The target is a DUF3846 domain-containing protein from bacteria, and the binder is an 88-residue minibinder.

Target sequence: MENENMIRVLKIEPGKMPYVKEIQNDLEGIQAEVEGLFECVYLENNCIAVVNEEGKINGMELNRRIGNDIIAGPFFICGDSEDGEFVSLTDKQAGMFTKDFNEIPVFTGKEPEAQPRMSFIGFKL

Starting binder sequence: GIKYSPVPPEIKVLEKTDDYVKYEIVVRGYVKLRPKFRAEVEAKVDKKTGKITELYIELFKPDRMNEEEIEEALAFIVDVVEEVVKNQ

Structures and binding verdicts alike come from computer prediction; nothing here has been measured in the laboratory.

## E58R

The first replacement puts arginine in place of Glu58, on the binder's strand 4. The design is predicted to bind more tightly than the start, so it becomes the current lead. Glu58 lies against the target's Phe120, and Arg58 keeps that contact. Since the partner is unchanged, the gain may come from removing a negative charge beside an aromatic ring. The binder's Arg34 also picks up a hydrogen bond to the target's Tyr42, while Pro35 and Pro62 each lose a minor contact.

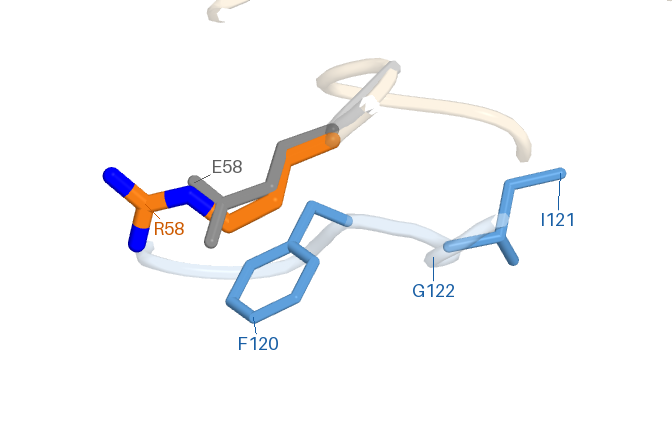
Close-up of E58R, with the old side chain gray, the new one orange and the target's Phe120, Ile121 and Gly122 blue. These views use one predicted model apiece and draw its polar contacts as dashes; the text follows the consensus of the predictions, so the two can differ.

## R64P

Next, proline replaces Arg64, in the loop after strand 4. This design is predicted to bind far more weakly, and the current lead stands. In the lead, Arg64 forms a salt bridge with the target's Glu39. Proline has no charge to offer in return, and its rigid ring may also disturb the loop. The model finds no dependable placement for this variant, so its new contacts can't be read.

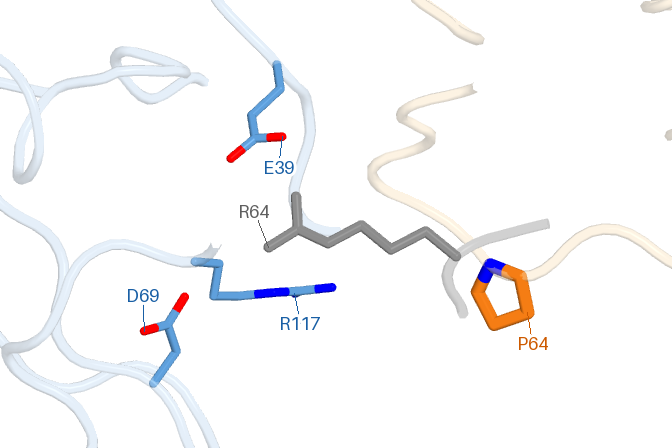
Close-up of R64P, with the variant laid onto the earlier design's pose and the target's Glu39, Asp69 and Arg117 shown.

## K32N

Asparagine now takes the place of Lys32, in the loop before strand 3. The design is predicted to bind about as tightly as the current lead, which is kept. Lys32 forms salt bridges with the target's Asp83 and Glu85, and its side chain also hydrogen-bonds to the backbone of Asp83. Asn32 holds on to nothing consistently. Losing all this at so little cost suggests that these charge pairs, probably exposed to water, add little.

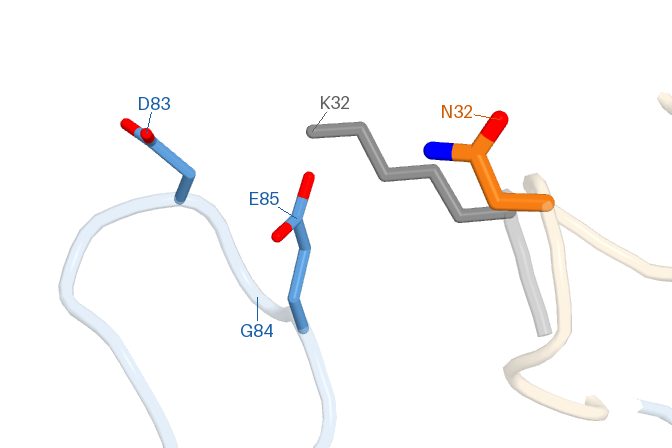
Close-up of K32N beside the target's Asp83, Gly84 and Glu85.

## F60E

Here glutamate replaces Phe60, on strand 4. The design is predicted to bind more weakly than the current lead and is set aside. Phe60 rests on the target's Phe120. Glu60 still reaches Phe120, and touches Met118 too, but a charged side chain is probably a poor match for these greasy neighbors. The binder's Arg38 also loses its salt bridge with the target's Glu53, which may add to the loss.

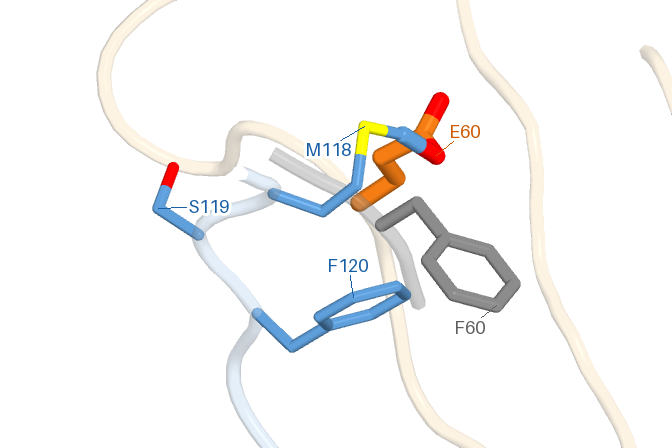
Close-up of F60E beside the target's Met118, Ser119 and Phe120.

## R58M

This design returns to position 58, exchanging the lead's arginine for methionine. It is predicted to bind just about as tightly, so Arg58 stays. Both side chains lie against the target's Phe120; elsewhere, the binder's Arg28 lets go of Leu37. That an uncharged side chain does as well as arginine suggests that a positive charge is not essential here.

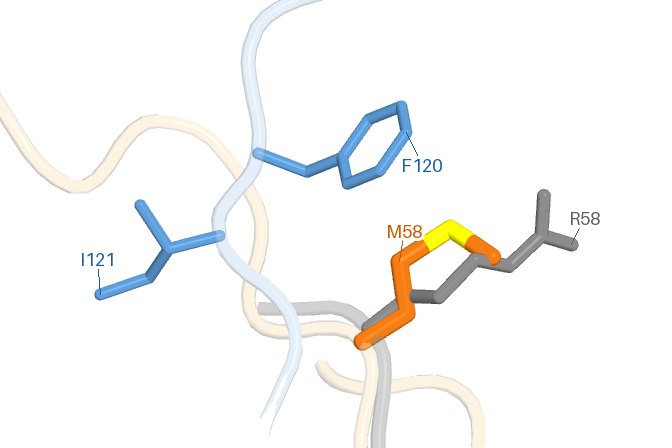
Close-up of R58M beside the target's Phe120 and Ile121.

## R38E

On strand 3, glutamate replaces Arg38. Weaker binding than the current lead is predicted, and the replacement is dropped. Arg38 pairs with the target's Glu53 in a salt bridge. Glu38 brings a second negative charge close to that same residue, so attraction probably gives way to repulsion. A new contact between the binder's Pro62 and the target's Ser119 does not make up for it.

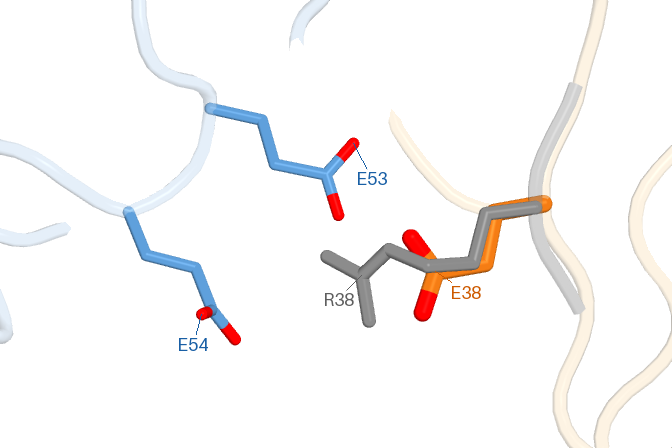
Close-up of R38E beside the target's Glu53 and Glu54.

## L74T

Threonine replaces Leu74, on helix 1, the only helix position tried. The design is predicted to bind more weakly, leaving the current lead in place. Leu74 sits against the target's Phe123, and Thr74 still touches it, but a smaller, partly polar side chain likely covers the ring less well. The binder's strand 4 shifts its contacts as well: Tyr56 and Ile57 gain Phe123 while Leu59 loses it.

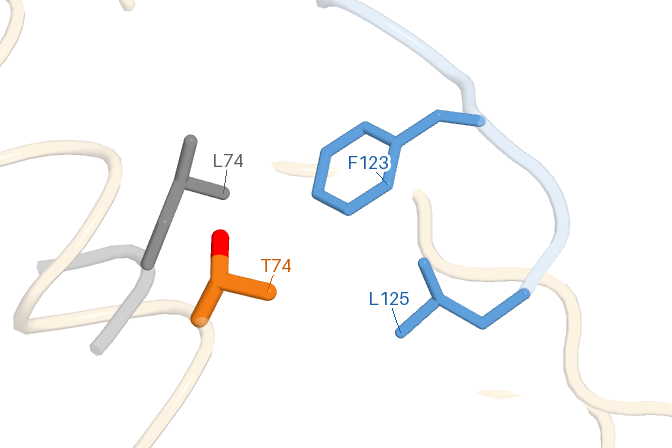
Close-up of L74T beside the target's Phe123 and Leu125.

## P62L

Leucine replaces Pro62, in the loop just after strand 4. This design is predicted to bind far more tightly and becomes the current lead, now carrying E58R and P62L. Pro62 touches the target's Phe120 and Ile121. Leu62 instead lies against Glu39 and Glu53, and its backbone hydrogen-bonds with the backbone of Cys40. Proline lacks the backbone N-H that leucine has, which may be part of why this pairing appears only now. Several contacts change nearby: Phe60 gains Ser119, for example, while Lys32 loses its hydrogen bond to Asp83.

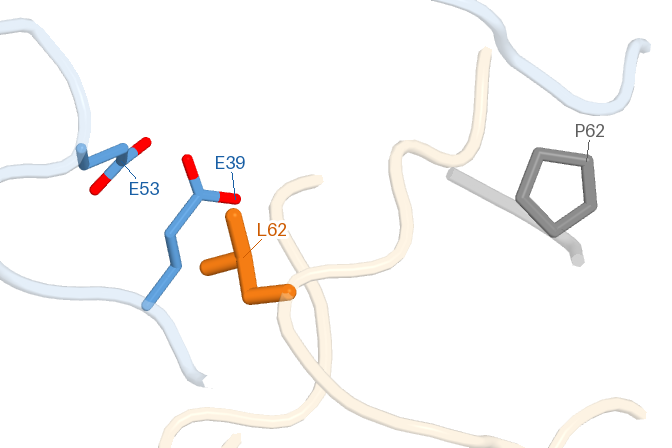
Close-up of P62L, with the old binder laid onto the new pose and the target's Glu39 and Glu53 shown.

## L33N

In the loop before strand 3, asparagine replaces Leu33. The design is predicted to bind about as tightly as the current lead, so Leu33 is retained. Leu33 nestles among the target's Asn25, Asp26, Leu27 and Phe86. Asn33 gives up Phe86 but keeps Asp26 and Leu27, and its side chain gains a hydrogen bond to the backbone of Asn25. The new polar contact may offset the lost greasy one.

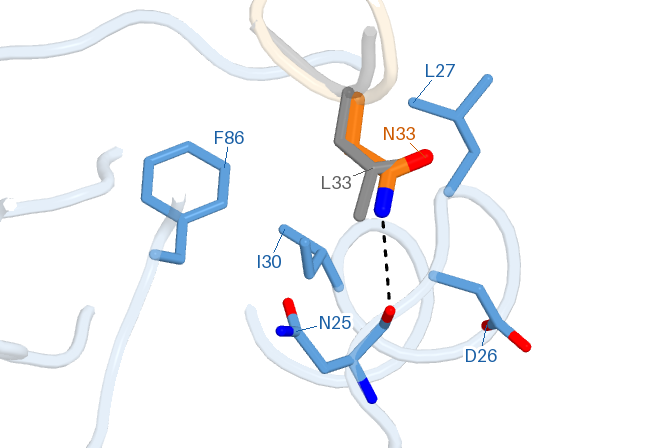
Close-up of L33N beside the target's Asn25, Asp26, Leu27, Ile30 and Phe86.

## R58E

Position 58 comes up again, this time with the lead's arginine going back to the original glutamate. Binding is predicted to be far weaker, and Arg58 remains. The model no longer places the binder with any assurance, so there are no reliable contacts to compare. Still, arginine and methionine both do well against the target's Phe120 where glutamate does not, which again points to the negative charge as the likely problem.

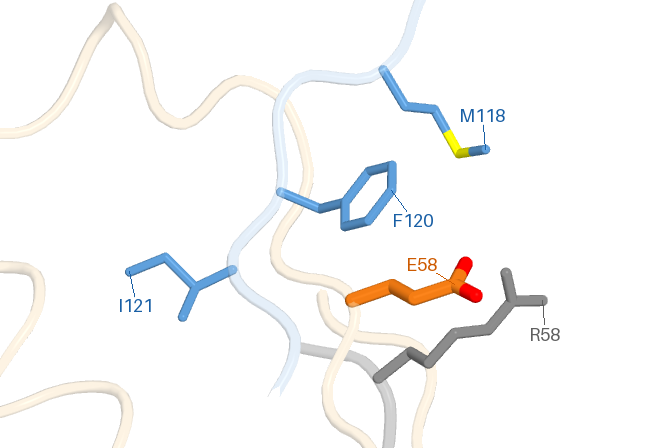
Close-up of R58E beside the target's Met118, Phe120 and Ile121.

## L55Q

Near the start of strand 4, glutamine replaces Leu55. The design is predicted to bind more tightly, and it takes over as the current lead with E58R, P62L and L55Q together. Leu55 pairs backbone to backbone with the target's Leu125 and also lies against its side chain. Gln55 does exactly the same, so the contacts do not explain the gain.

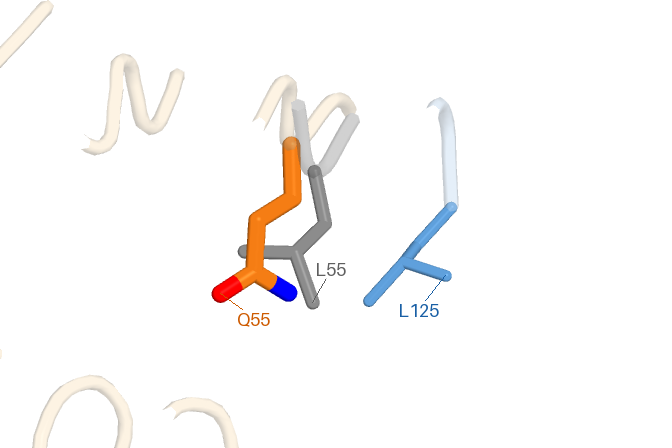
Close-up of L55Q beside the target's Leu125.

## R38I

Arg38 is replaced once more, now by isoleucine. The design is predicted to bind more weakly than the current lead, and Arg38 stays. The salt bridge with the target's Glu53 disappears, leaving Ile38 only grazing that residue. Since glutamate also fares worse here, the position seems to need a positive charge, not merely the absence of a negative one.

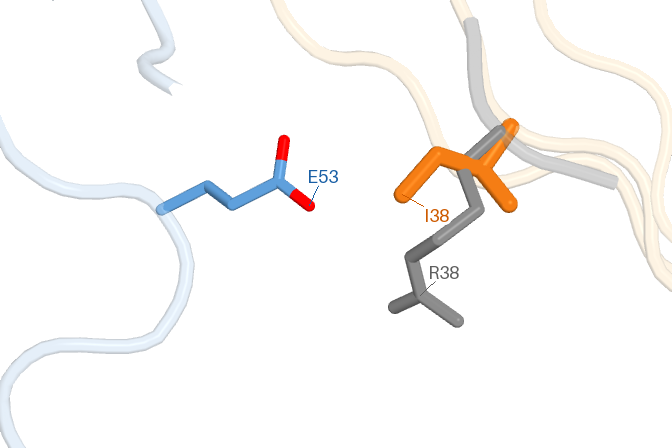
Close-up of R38I beside the target's Glu53.

## E54D

Just ahead of strand 4's main contacts, aspartate replaces Glu54. It is predicted to bind no more and no less tightly than the current lead, to any meaningful degree, and Glu54 is kept. Either side chain makes only slight contact with the target's Leu125. The charge is the same and the side chain only a little shorter, so a small effect is unsurprising.

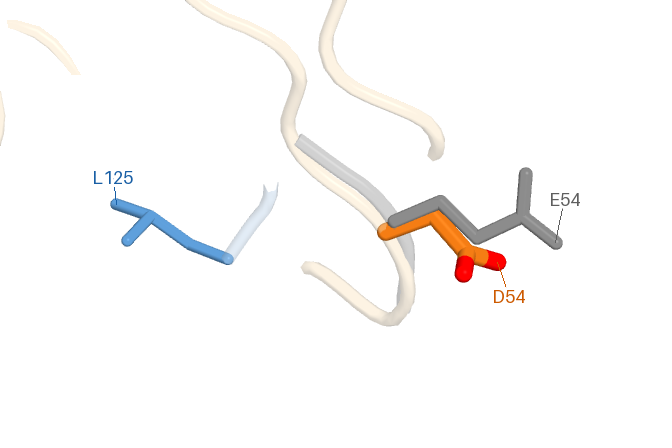
Close-up of E54D beside the target's Leu125.

## K61P

Proline replaces Lys61, at the end of strand 4. The result is predicted to bind more weakly, and the current lead is unchanged. Lys61 has only light contact with the target's Glu39 and Ile121, and Pro61 has equally light contact with Ser119 and Ile121. With so little side-chain contact at stake, the likelier cause is proline's poor fit within a strand.

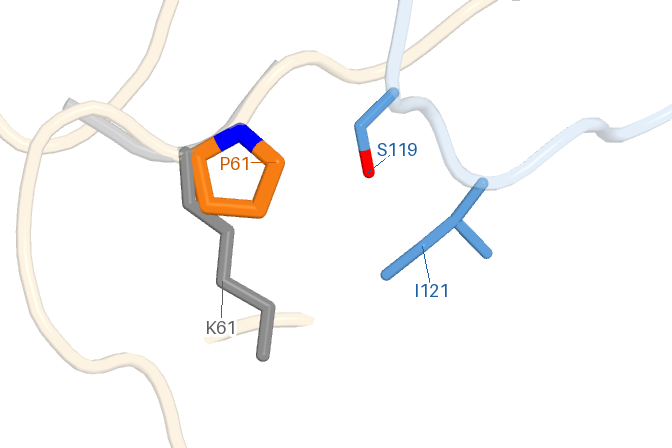
Close-up of K61P beside the target's Ser119 and Ile121.

## L59Q

In the middle of strand 4, glutamine replaces Leu59. The design is predicted to bind more weakly and goes no further. Leu59 lies against the target's Ile121 and Phe123 and pairs backbone to backbone with Ile121. Gln59 loses all of this and merely brushes Ser119. A polar side chain is probably ill suited to that greasy surface. Phe60 also loses its contacts with Ser119 and Phe120.

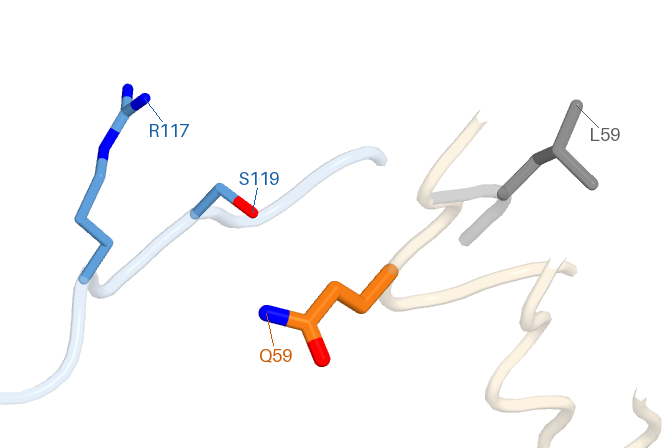
Close-up of L59Q, with the old binder laid onto the new pose and the target's Arg117 and Ser119 shown.

## D63N

Asparagine replaces Asp63, in the loop after strand 4. Much weaker binding is predicted, so the lead keeps Asp63. Both side chains hydrogen-bond to the target's Tyr42, and Asn63 even rests against it. The contacts therefore do not account for so large a drop; the lost negative charge is the main chemical difference, but how it matters is unclear.

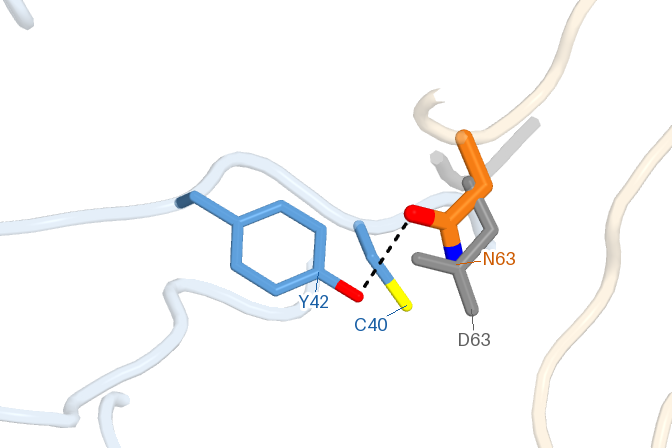
Close-up of D63N beside the target's Cys40 and Tyr42.

## The best design and what this target wants

The best design carries E58R, P62L and L55Q, and is predicted to bind far more tightly than the start.

Final binder sequence: GIKYSPVPPEIKVLEKTDDYVKYEIVVRGYVKLRPKFRAEVEAKVDKKTGKITEQYIRLFKLDRMNEEEIEEALAFIVDVVEEVVKNQ

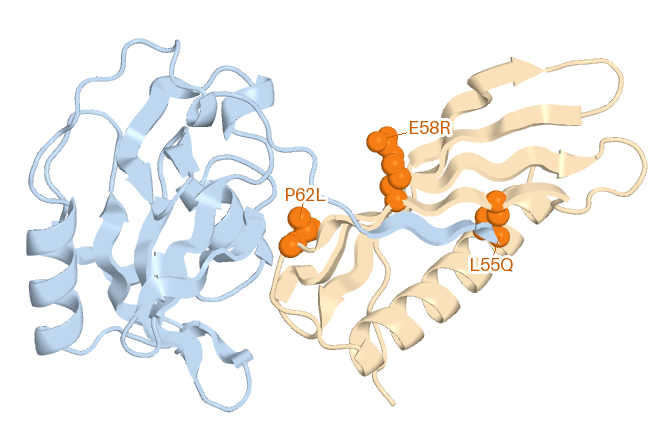
The whole final complex, with the target pale blue, the binder pale orange and the side chains that differ from the start shown as orange spheres.

The predictions favor a binder whose strand 4 runs alongside the target's 121–125 strand, with residues 55, 57 and 59 pairing backbone to backbone with Leu125, Phe123 and Ile121. Greasy side chains suit the positions facing the target's greasy ones: leucine at 59 and 74, and phenylalanine at 60. Position 58, against Phe120, accepts arginine or methionine, but glutamate is best avoided. Position 55 favors glutamine over leucine, for reasons the contacts leave open.

Close to the target's acidic Glu53, position 38 calls for arginine; both a negative and a greasy replacement are predicted to cost binding. Leucine at 62 gives the largest single predicted gain, reaching Glu39 and Glu53 while its backbone pairs with Cys40. Aspartate at 63 is worth keeping, though why is uncertain. Proline is best kept out of positions 61, 62 and 64. Positions 32, 33 and 54 tolerate the replacements tried, so they leave some room for change.